# Swapping side chains on a helical face of *Erwinia* pullulanase

## The site and the starting design

A single aspartate sits at the rim of the site, a negative charge beside a largely apolar helical surface. The target is annotated as pullulanase from *Erwinia*, and the sequence used may be only one domain of it. Its partner is a 94-residue helical minibinder. Everything reported here, structures and rankings alike, was computed by a model; nothing was measured at the bench.

Target sequence: MGALVLLTGCQQNIHRTKDVQSGAIPAVEQQVQQLSAIAGGSYYLKEKCHRSDLPSNEQLLAQVVALGAQRGWPTNAEEYQQLSVKSEKVFKALVADGTPVEQQCRYFNQNISHFFQQ

Starting binder sequence: GLSDAEKRAKVDEFMSNNAKMARLFFLAQNPEEQVAETLGSKEKAKKFLRLFSEMMGIVQDIMANDYTESEVKAKLKEAAKKHKELLKMLKEAQ

Predicted complex (target, then binder):
Amino acid sequence: MGALVLLTGCQQNIHRTKDVQSGAIPAVEQQVQQLSAIAGGSYYLKEKCHRSDLPSNEQLLAQVVALGAQRGWPTNAEEYQQLSVKSEKVFKALVADGTPVEQQCRYFNQNISHFFQQ
Amino acid sequence: GLSDAEKRAKVDEFMSNNAKMARLFFLAQNPEEQVAETLGSKEKAKKFLRLFSEMMGIVQDIMANDYTESEVKAKLKEAAKKHKELLKMLKEAQ
Repeated sequence: MGALVLLTGCQQNIHRTKDVQSGAIPAVEQQVQQLSAIAGGSYYLKEKCHRSDLPSNEQLLAQVVALGAQRGWPTNAEEYQQLSVKSEKVFKALVADGTPVEQQCRYFNQNISHFFQQ
Repeated sequence: GLSDAEKRAKVDEFMSNNAKMARLFFLAQNPEEQVAETLGSKEKAKKFLRLFSEMMGIVQDIMANDYTESEVKAKLKEAAKKHKELLKMLKEAQ
């Protein structure tokens, strides 16, 4: 139904909910996969699109974890130990893809601005 | 039925972070207004986000329930149809 942030922010807080790891938030593995796309795309911007203004990969990972925490996700779960490896895997897949670098840079530049302004 | 490990392996294969899936996941993390700017209309953004939610919902359904291998394969085929439609929307926006 829309972005997960919208679904979890509006509908879930109104109802009597059982805390926690089920309910309206995605499974922890899906949380990690979604966050790894953000980090991996940001790595691509930094390494291939000359966005040297972006911080280190370690700092990007920390900001992505913070985004998960803002969404109410259980970022201390064991599956989050996979985030760094999965983010790097996303980056390598983007580099190996046949899409021209300029086109990928346009795509990620266009869609990154809302992730790191909170 | 399939064990949790077997279900996880099939879901992991479907969800593998190739470049196309990564672009879908990246866009889907944005507010609807940004998705609409990228896809060209509010109607396309609503459709994109609904299809993404439905695809992810199928994956979650598989992991939460005790389906046979045949049922899991059928559900992954349904998810793959949504995946292909999402990729078509991205391609048309380029």

The aspartate is D97. In the starting model the binder's R23 formed a salt bridge with it, while binder F26, on the same helix 2, packed among the target's I38, F108 and I112. Binder N30 and Q34 made hydrogen bonds at the neighboring N111 edge.

## The N111 edge and helix 2

The first round joined two swaps, N30I/Q34Y. In the loop after helix 2, N30 had hydrogen-bonded to the backbone of target N111 and packed on F115. Q34, on helix 3, had hydrogen-bonded to N111 and to the backbone of Q110, and packed on H114. Predicted affinity was lower, and the start was kept. I30 packed on N111, H114 and F115, but Y34 kept only H114. The lost hydrogen bonds probably outweighed the added apolar contact.

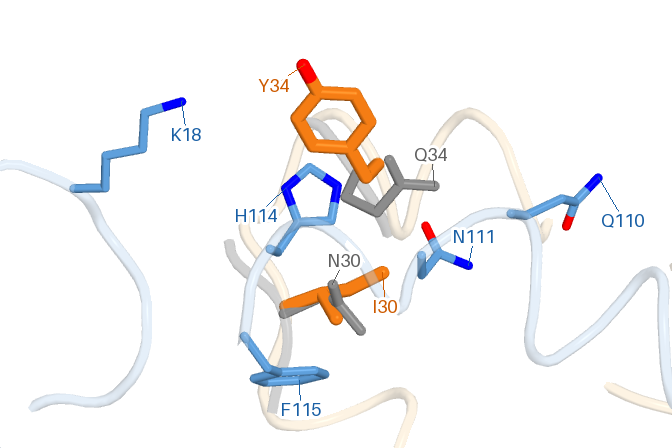
N30I/Q34Y beside target Q110, N111, H114 and F115, with old side chains gray, new ones orange and the target's residues blue. Each close-up shows one of several predicted models, with close polar atoms joined by dashes; the text counts only contacts that most of the models share.

Round 2 tested V11I/A19L/L27R/V59L. A19 had packed on target L94 and D97, and V59 on Q30; L27 lay near Y107 and N111, and V11 touched nothing. The combination ranked far lower and was dropped. R27 gained hydrogen bonds to Q110 and to the backbones of Y107 and Q110, yet the whole pose shifted and F26 lost N111. Crowding by the larger L19 may have contributed, though four swaps cannot be separated.

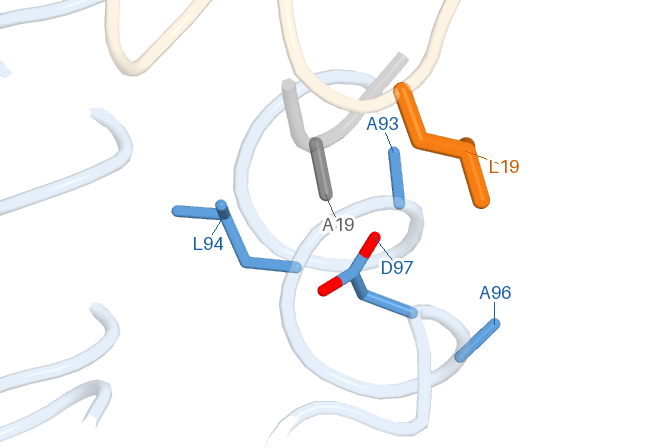
A19L beside target A93, L94, A96 and D97.

Round 3 combined M15F/F25P/T38V/L49F. M15 had packed on target Q33, F25 on Q33 and A37, and T38 had hydrogen-bonded to N111; L49 had no target contact. The predicted effect was strongly negative, so the start still stood. P25 continued to touch Q33 and A37, but V38 lost its hydrogen bond, as did N30. Proline fits poorly within a helix, a plausible though unisolated cause.

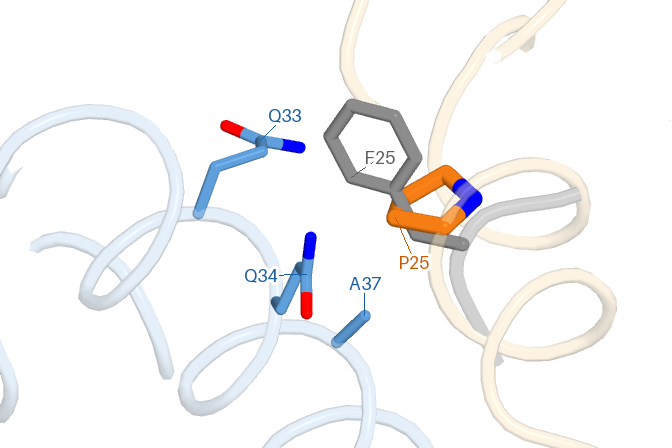
F25P beside target Q33, Q34 and A37.

## The pocket around I38 and I112

Round 4 brought R8K/F26V/P31S/Q60R. F26 had filled the pocket lined by target I38, G41, F108, N111, I112 and F115. P31 had packed on H114, while R8 and Q60 sat loosely near E29 and A27. This set ranked higher than the start and became the best design so far. V26 gave up G41 and F115 but gained A37; K8 formed a salt bridge with E79, R60 packed on A24, and S31 touched nothing. The smaller V26 perhaps fitted the pocket better, but the gain belongs to all four swaps.

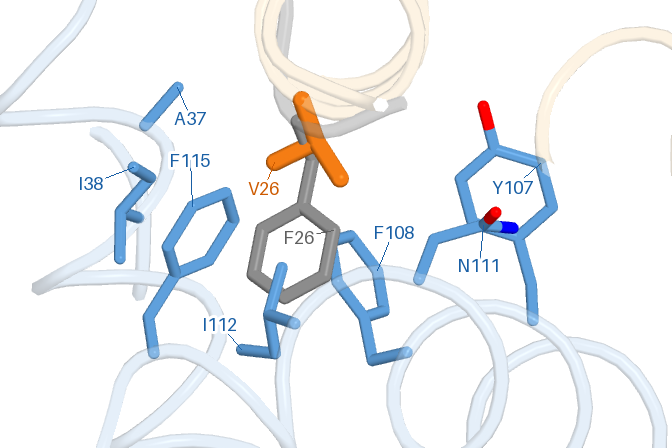
F26V beside target A37, I38, Y107, F108, N111, I112 and F115.

## The Q33 side and the D97 rim

Round 5 was M15I/N17S/F25Y/R60A. M15 had packed on target E29, Q30 and Q33, N17 on V90, F25 on Q33 and Q34, and R60 on A24. The ranking barely moved, and the round 4 design was retained. I15 kept all three of its contacts, S17 exchanged V90 for hydrogen bonds to Q33, and Y25 added A37, while A60 lost its packing. These gains and losses may simply have balanced.

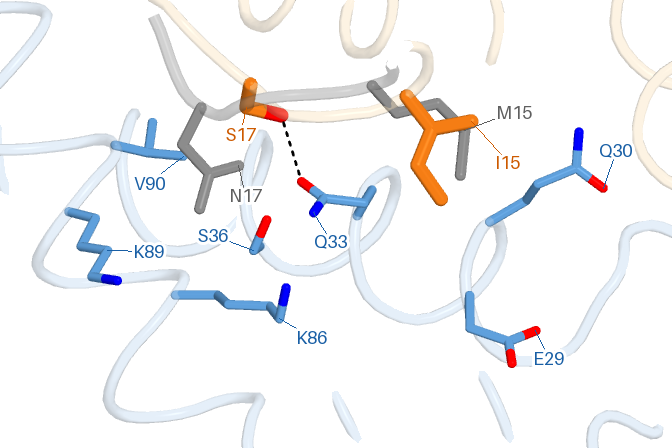
N17S/M15I beside target E29, Q30, Q33, S36, K86, K89 and V90.

In round 6, A19M/L24V replaced an alanine packed on target L94 and D97 and a leucine close to Y107. Predicted binding was essentially unchanged, so neither swap was carried forward. M19 packed on A93 instead, and V24 touched nothing. R23 gained a hydrogen bond to T99 while N17 lost V90, a mixed exchange consistent with no net change.

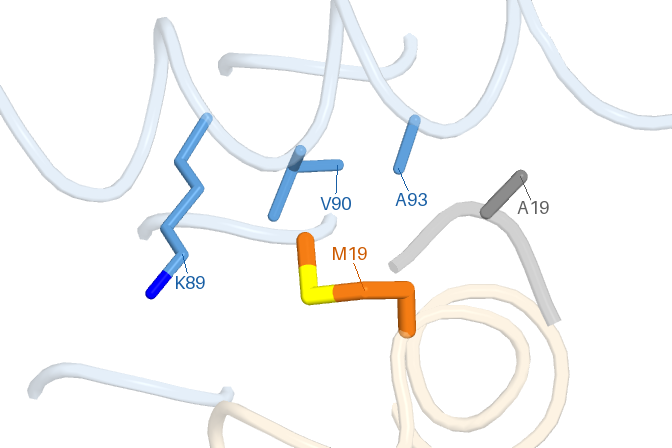
A19M beside target K89, V90 and A93, with the old binder laid onto the new pose.

Round 7 put M15F/R23I/V59A/M63R together. R23 had held D97 by its salt bridge, hydrogen-bonded to Q104 and packed on Y107 and F108. M15 had packed on E29, Q30 and Q33, V59 on Q30, and M63 lay near A27. Again the design ranked about level, and the best design so far stayed in place. I23 lost both side-chain polar contacts but packed on L94 and Y107, and its backbone hydrogen bond to Y107 survived. R63 packed on A27, whereas F15 and A59 loosened their hold. The new apolar packing may have offset the lost charge pairing.

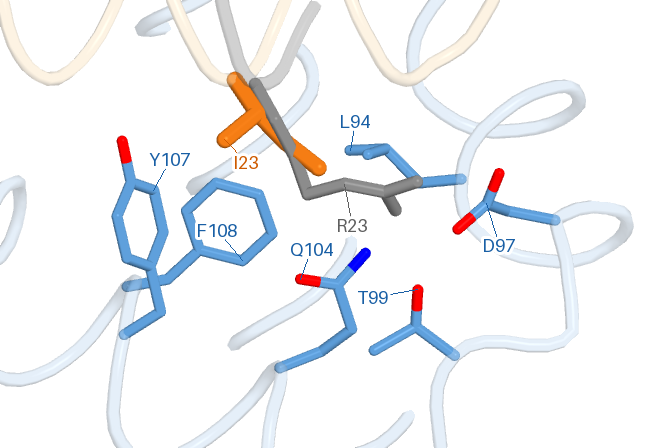
R23I beside target L94, D97, T99, Q104, Y107 and F108.

## The pocket and its neighbors

Round 8 made the swaps N18H/A22L/V26N/E37K. V26 had packed on target A37, I38, F108, N111 and I112. A22 lay near V90 and L94, N18 near A93, and E37 near Q110. Predicted affinity fell sharply, and the swaps were discarded. N26 hydrogen-bonded to the backbones of A37 and I38 but kept packing only on A37 and I112; L22 packed on V90 and L94. A polar side chain probably suits this apolar pocket poorly, though the other swaps may have contributed.

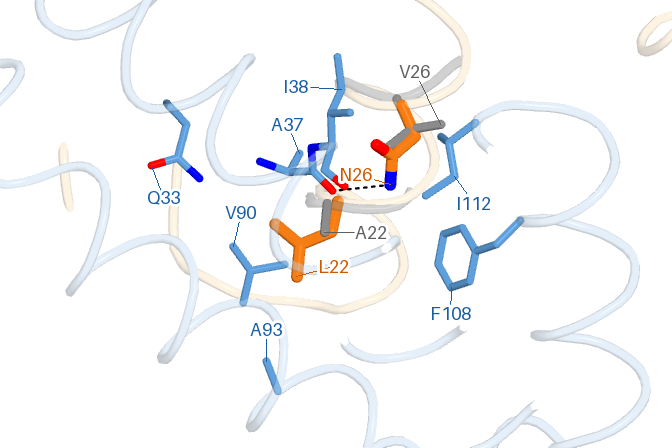
V26N/A22L beside target Q33, A37, I38, V90, A93, F108 and I112.

Round 9 paired V26M/N30A. V26 held the same pocket, and N30 hydrogen-bonded to target H114 and the backbone of N111. The pair was predicted to impair binding and was not kept. M26 reached Y107 but lost A37 and I38, and A30 lost both hydrogen bonds. The missing polar contacts offer a likely reason, with M26 a possible second one.

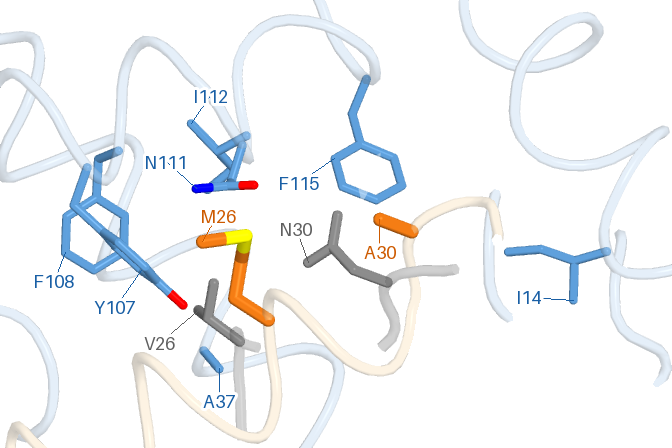
V26M/N30A beside target I14, A37, Y107, F108, N111, I112 and F115.

Round 10 tried K8I/R23L/L27F/E37K. K8 had formed a salt bridge with target E79 and packed on E29; R23 had its salt bridge with D97 and hydrogen bond to Q104. L27 and E37 made only loose contacts, near Y107 and Q110. The result ranked far lower, leaving the round 4 design in front. L23 still packed on Y107 and F108, but both salt bridges were gone, and I8 touched nothing. Losing the two together may have hurt, since R23I in round 7 had cost little.

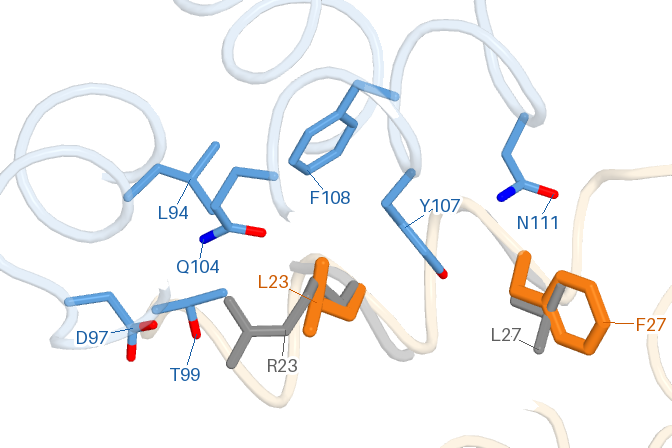
R23L/L27F beside target L94, D97, T99, Q104, Y107, F108 and N111.

Round 11 combined A19L/A22K/F25P/V59G. A19 had packed on target L94 and D97, F25 on Q33 and Q34, and V59 on Q30, with A22 near V90. A large drop in predicted affinity followed, and nothing was carried forward. L19 lost its packing, P25 held only A37, and G59 touched nothing, although K22 packed on V90 and L94. Proline's poor fit in a helix is again a reasonable suspect, but not an isolated one.

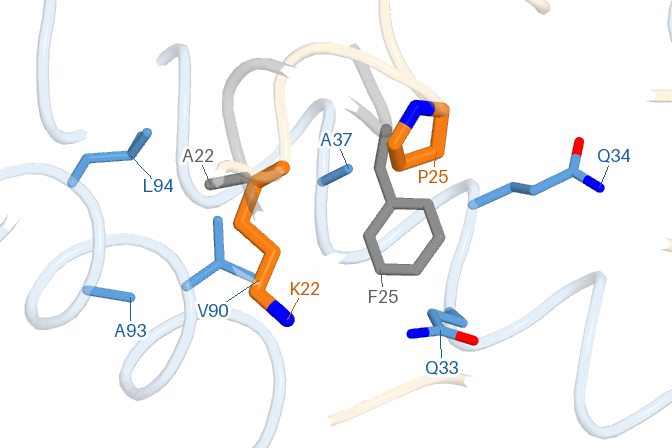
F25P/A22K beside target Q33, Q34, A37, V90, A93 and L94.

Round 12 returned to the N111 edge with N30Q/Q34M/F52K/R60M. N30 had hydrogen-bonded to H114 and the backbone of N111, and Q34 to N111; F52 had packed on target Q34, and R60 on A24. The predicted effect was strongly negative, so the best design so far did not change. Q30 kept the backbone hydrogen bond but lost the one to H114. M34 packed on H114 without replacing its hydrogen bond, and K52 and M60 lost their packing. Reduced polar pairing probably mattered here.

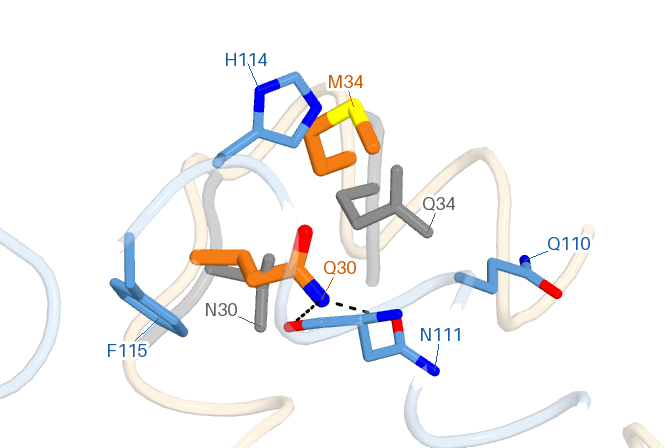
N30Q/Q34M beside target Q110, N111, H114 and F115.

## The outer contacts

Round 13 was N18Q/A22Q/V59H/R60K. V59 had packed on target Q30 and R60 on A24, while N18 and A22 sat near A93 and V90. The design ranked lower and was set aside. K60 hydrogen-bonded to the backbone of I25 and Q22 packed on V90, but H59 loosened from Q30 and Q18 touched nothing. The contacts give no clear reason for the drop.

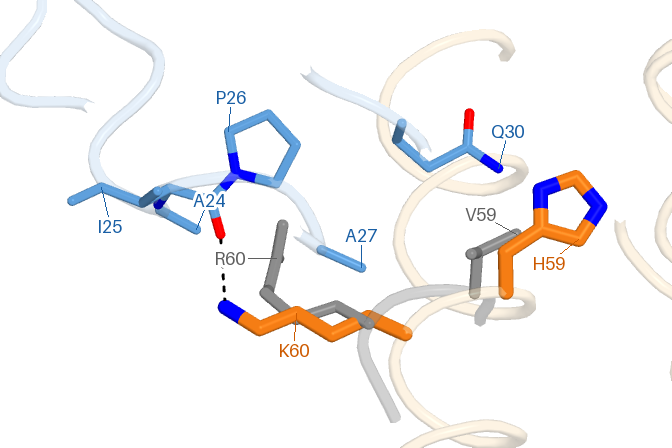
R60K/V59H beside target A24, I25, P26, A27 and Q30.

In round 14, K8R/V11H changed helix 1, where K8 had packed on target E29 and paired with E79, and V11 had no contact. Predicted affinity was lower, and K8 and V11 were retained. R8 kept the positive charge but touched nothing, while H11 only came near Q33. The lost salt bridge is a likely contributor.

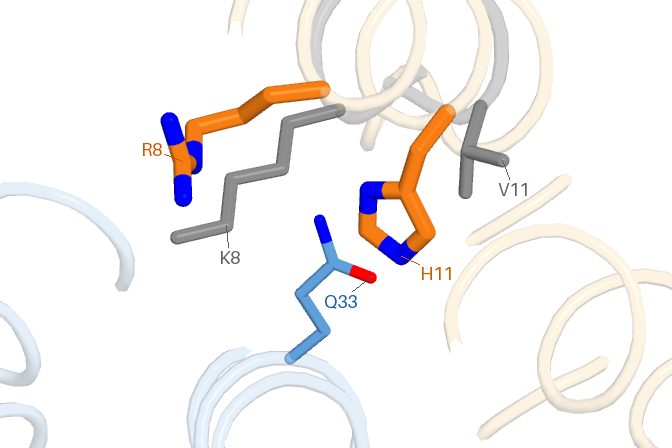
K8R/V11H beside target Q33, with the old binder laid onto the new pose.

Round 15 joined D12E/R23N/T38I/L90N. D12 had a salt bridge with target K86, R23 with D97; T38 had hydrogen-bonded to Q110 and N111, and L90 lay near Y107. This set, too, was predicted to impair binding and was rejected. E12 kept its salt bridge, and N90 gained a hydrogen bond to Y107. N23 kept Q104 but not D97, and I38 packed on Q110 and N111 without hydrogen bonds. Fewer polar contacts may explain the result.

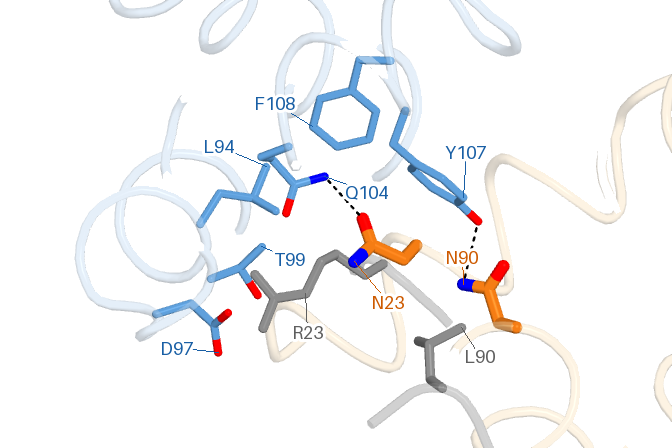
R23N/L90N beside target L94, D97, T99, Q104, Y107 and F108.

## The patch around R71

Round 16 made two swaps on helix 2, N18V/Q29F. N18 had come close to target A93. Q29 had hydrogen-bonded to R71 and to the backbone of Q34, packing on Q34 and I38. The pair ranked higher and became the best design so far. F29 packed on L35, I38, L67, R71, W73 and F115, and V18 on V90 and A93. Broader apolar contact is the likely reason, with the two contributions unseparated.

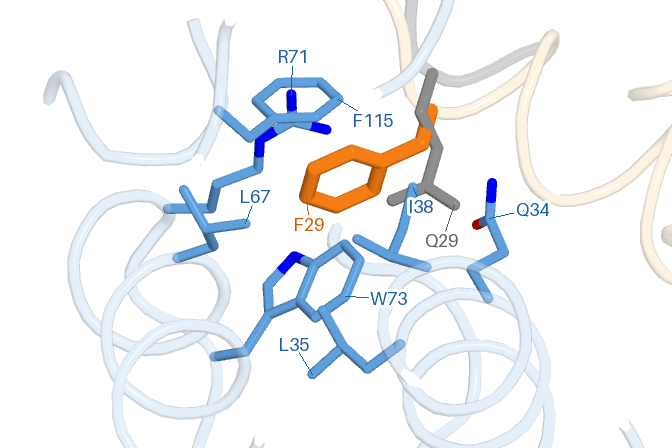
Q29F beside target Q34, L35, I38, L67, R71, W73 and F115.

Round 17 applied R23Q/F25Y/L27F/F29M to that design. R23 had paired with target D97, F25 had packed on Q33, Q34 and A37, F29 had covered the R71 patch, and L27 lay near N111. The ranking hardly changed, so the round 16 design was kept. Q23 lost the salt bridge but kept Q104, Y25 gained a hydrogen bond to Q33, and F27 packed on N111. M29 held most of the patch, swapping L35 for Q34, which fits an apolar site that tolerates either side chain.

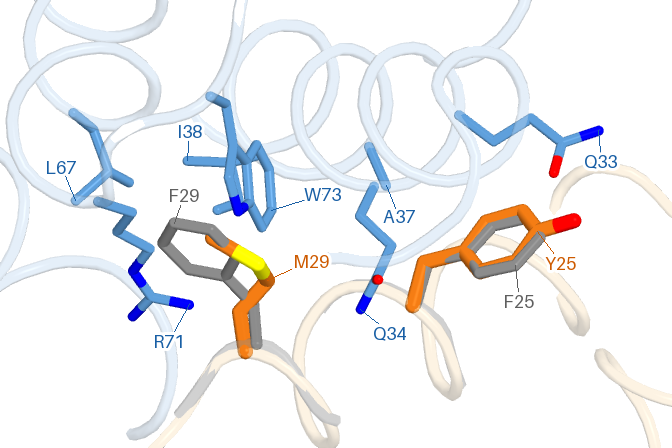
F29M/F25Y beside target Q33, Q34, A37, I38, L67, R71 and W73.

The overall best was therefore the round 16 design, which ranked far higher than the start. It carried R8K/F26V/P31S/Q60R and N18V/Q29F.

Final binder sequence: GLSDAEKKAKVDEFMSNVAKMARLFVLAFNSEEQVAETLGSKEKAKKFLRLFSEMMGIVRDIMANDYTESEVKAKLKEAAKKHKELLKMLKEAQ

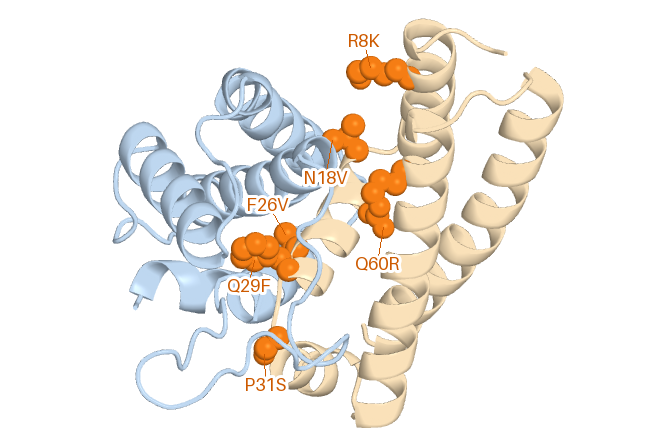
The whole final complex, with the target pale blue, the binder pale orange and the side chains that differ from the start shown as orange spheres.

## What this target wants from a binder

The predictions favored a binder whose helix 2 laid apolar side chains along the target's helices. Position 26 did best with the mid-sized V; F, M and N all belonged to lower-ranked designs. Position 29 favored a large apolar side chain, F or M, against I38, L67, W73 and F115. F or Y served at 25, whereas P appeared twice in designs that ranked far lower. Small A suited 19: M was neutral, but L twice accompanied large drops. A was also kept at 22, where L, K and Q all came with losses.

The N111 edge called for polar side chains: N at 30, Q at 34 and T at 38. Every replacement tried there ranked lower, always in company. K at 8 was favored over I and R, probably for its pairing with E79. R23 matched D97 by charge, yet I and Q proved neutral, so that salt bridge looks helpful rather than essential.

What to avoid, on these predictions, is proline within helix 2, a polar side chain in the I38 pocket, and trading the hydrogen bonds near N111 for apolar bulk. Because nearly every lesson comes from combined swaps, each is best tested alone.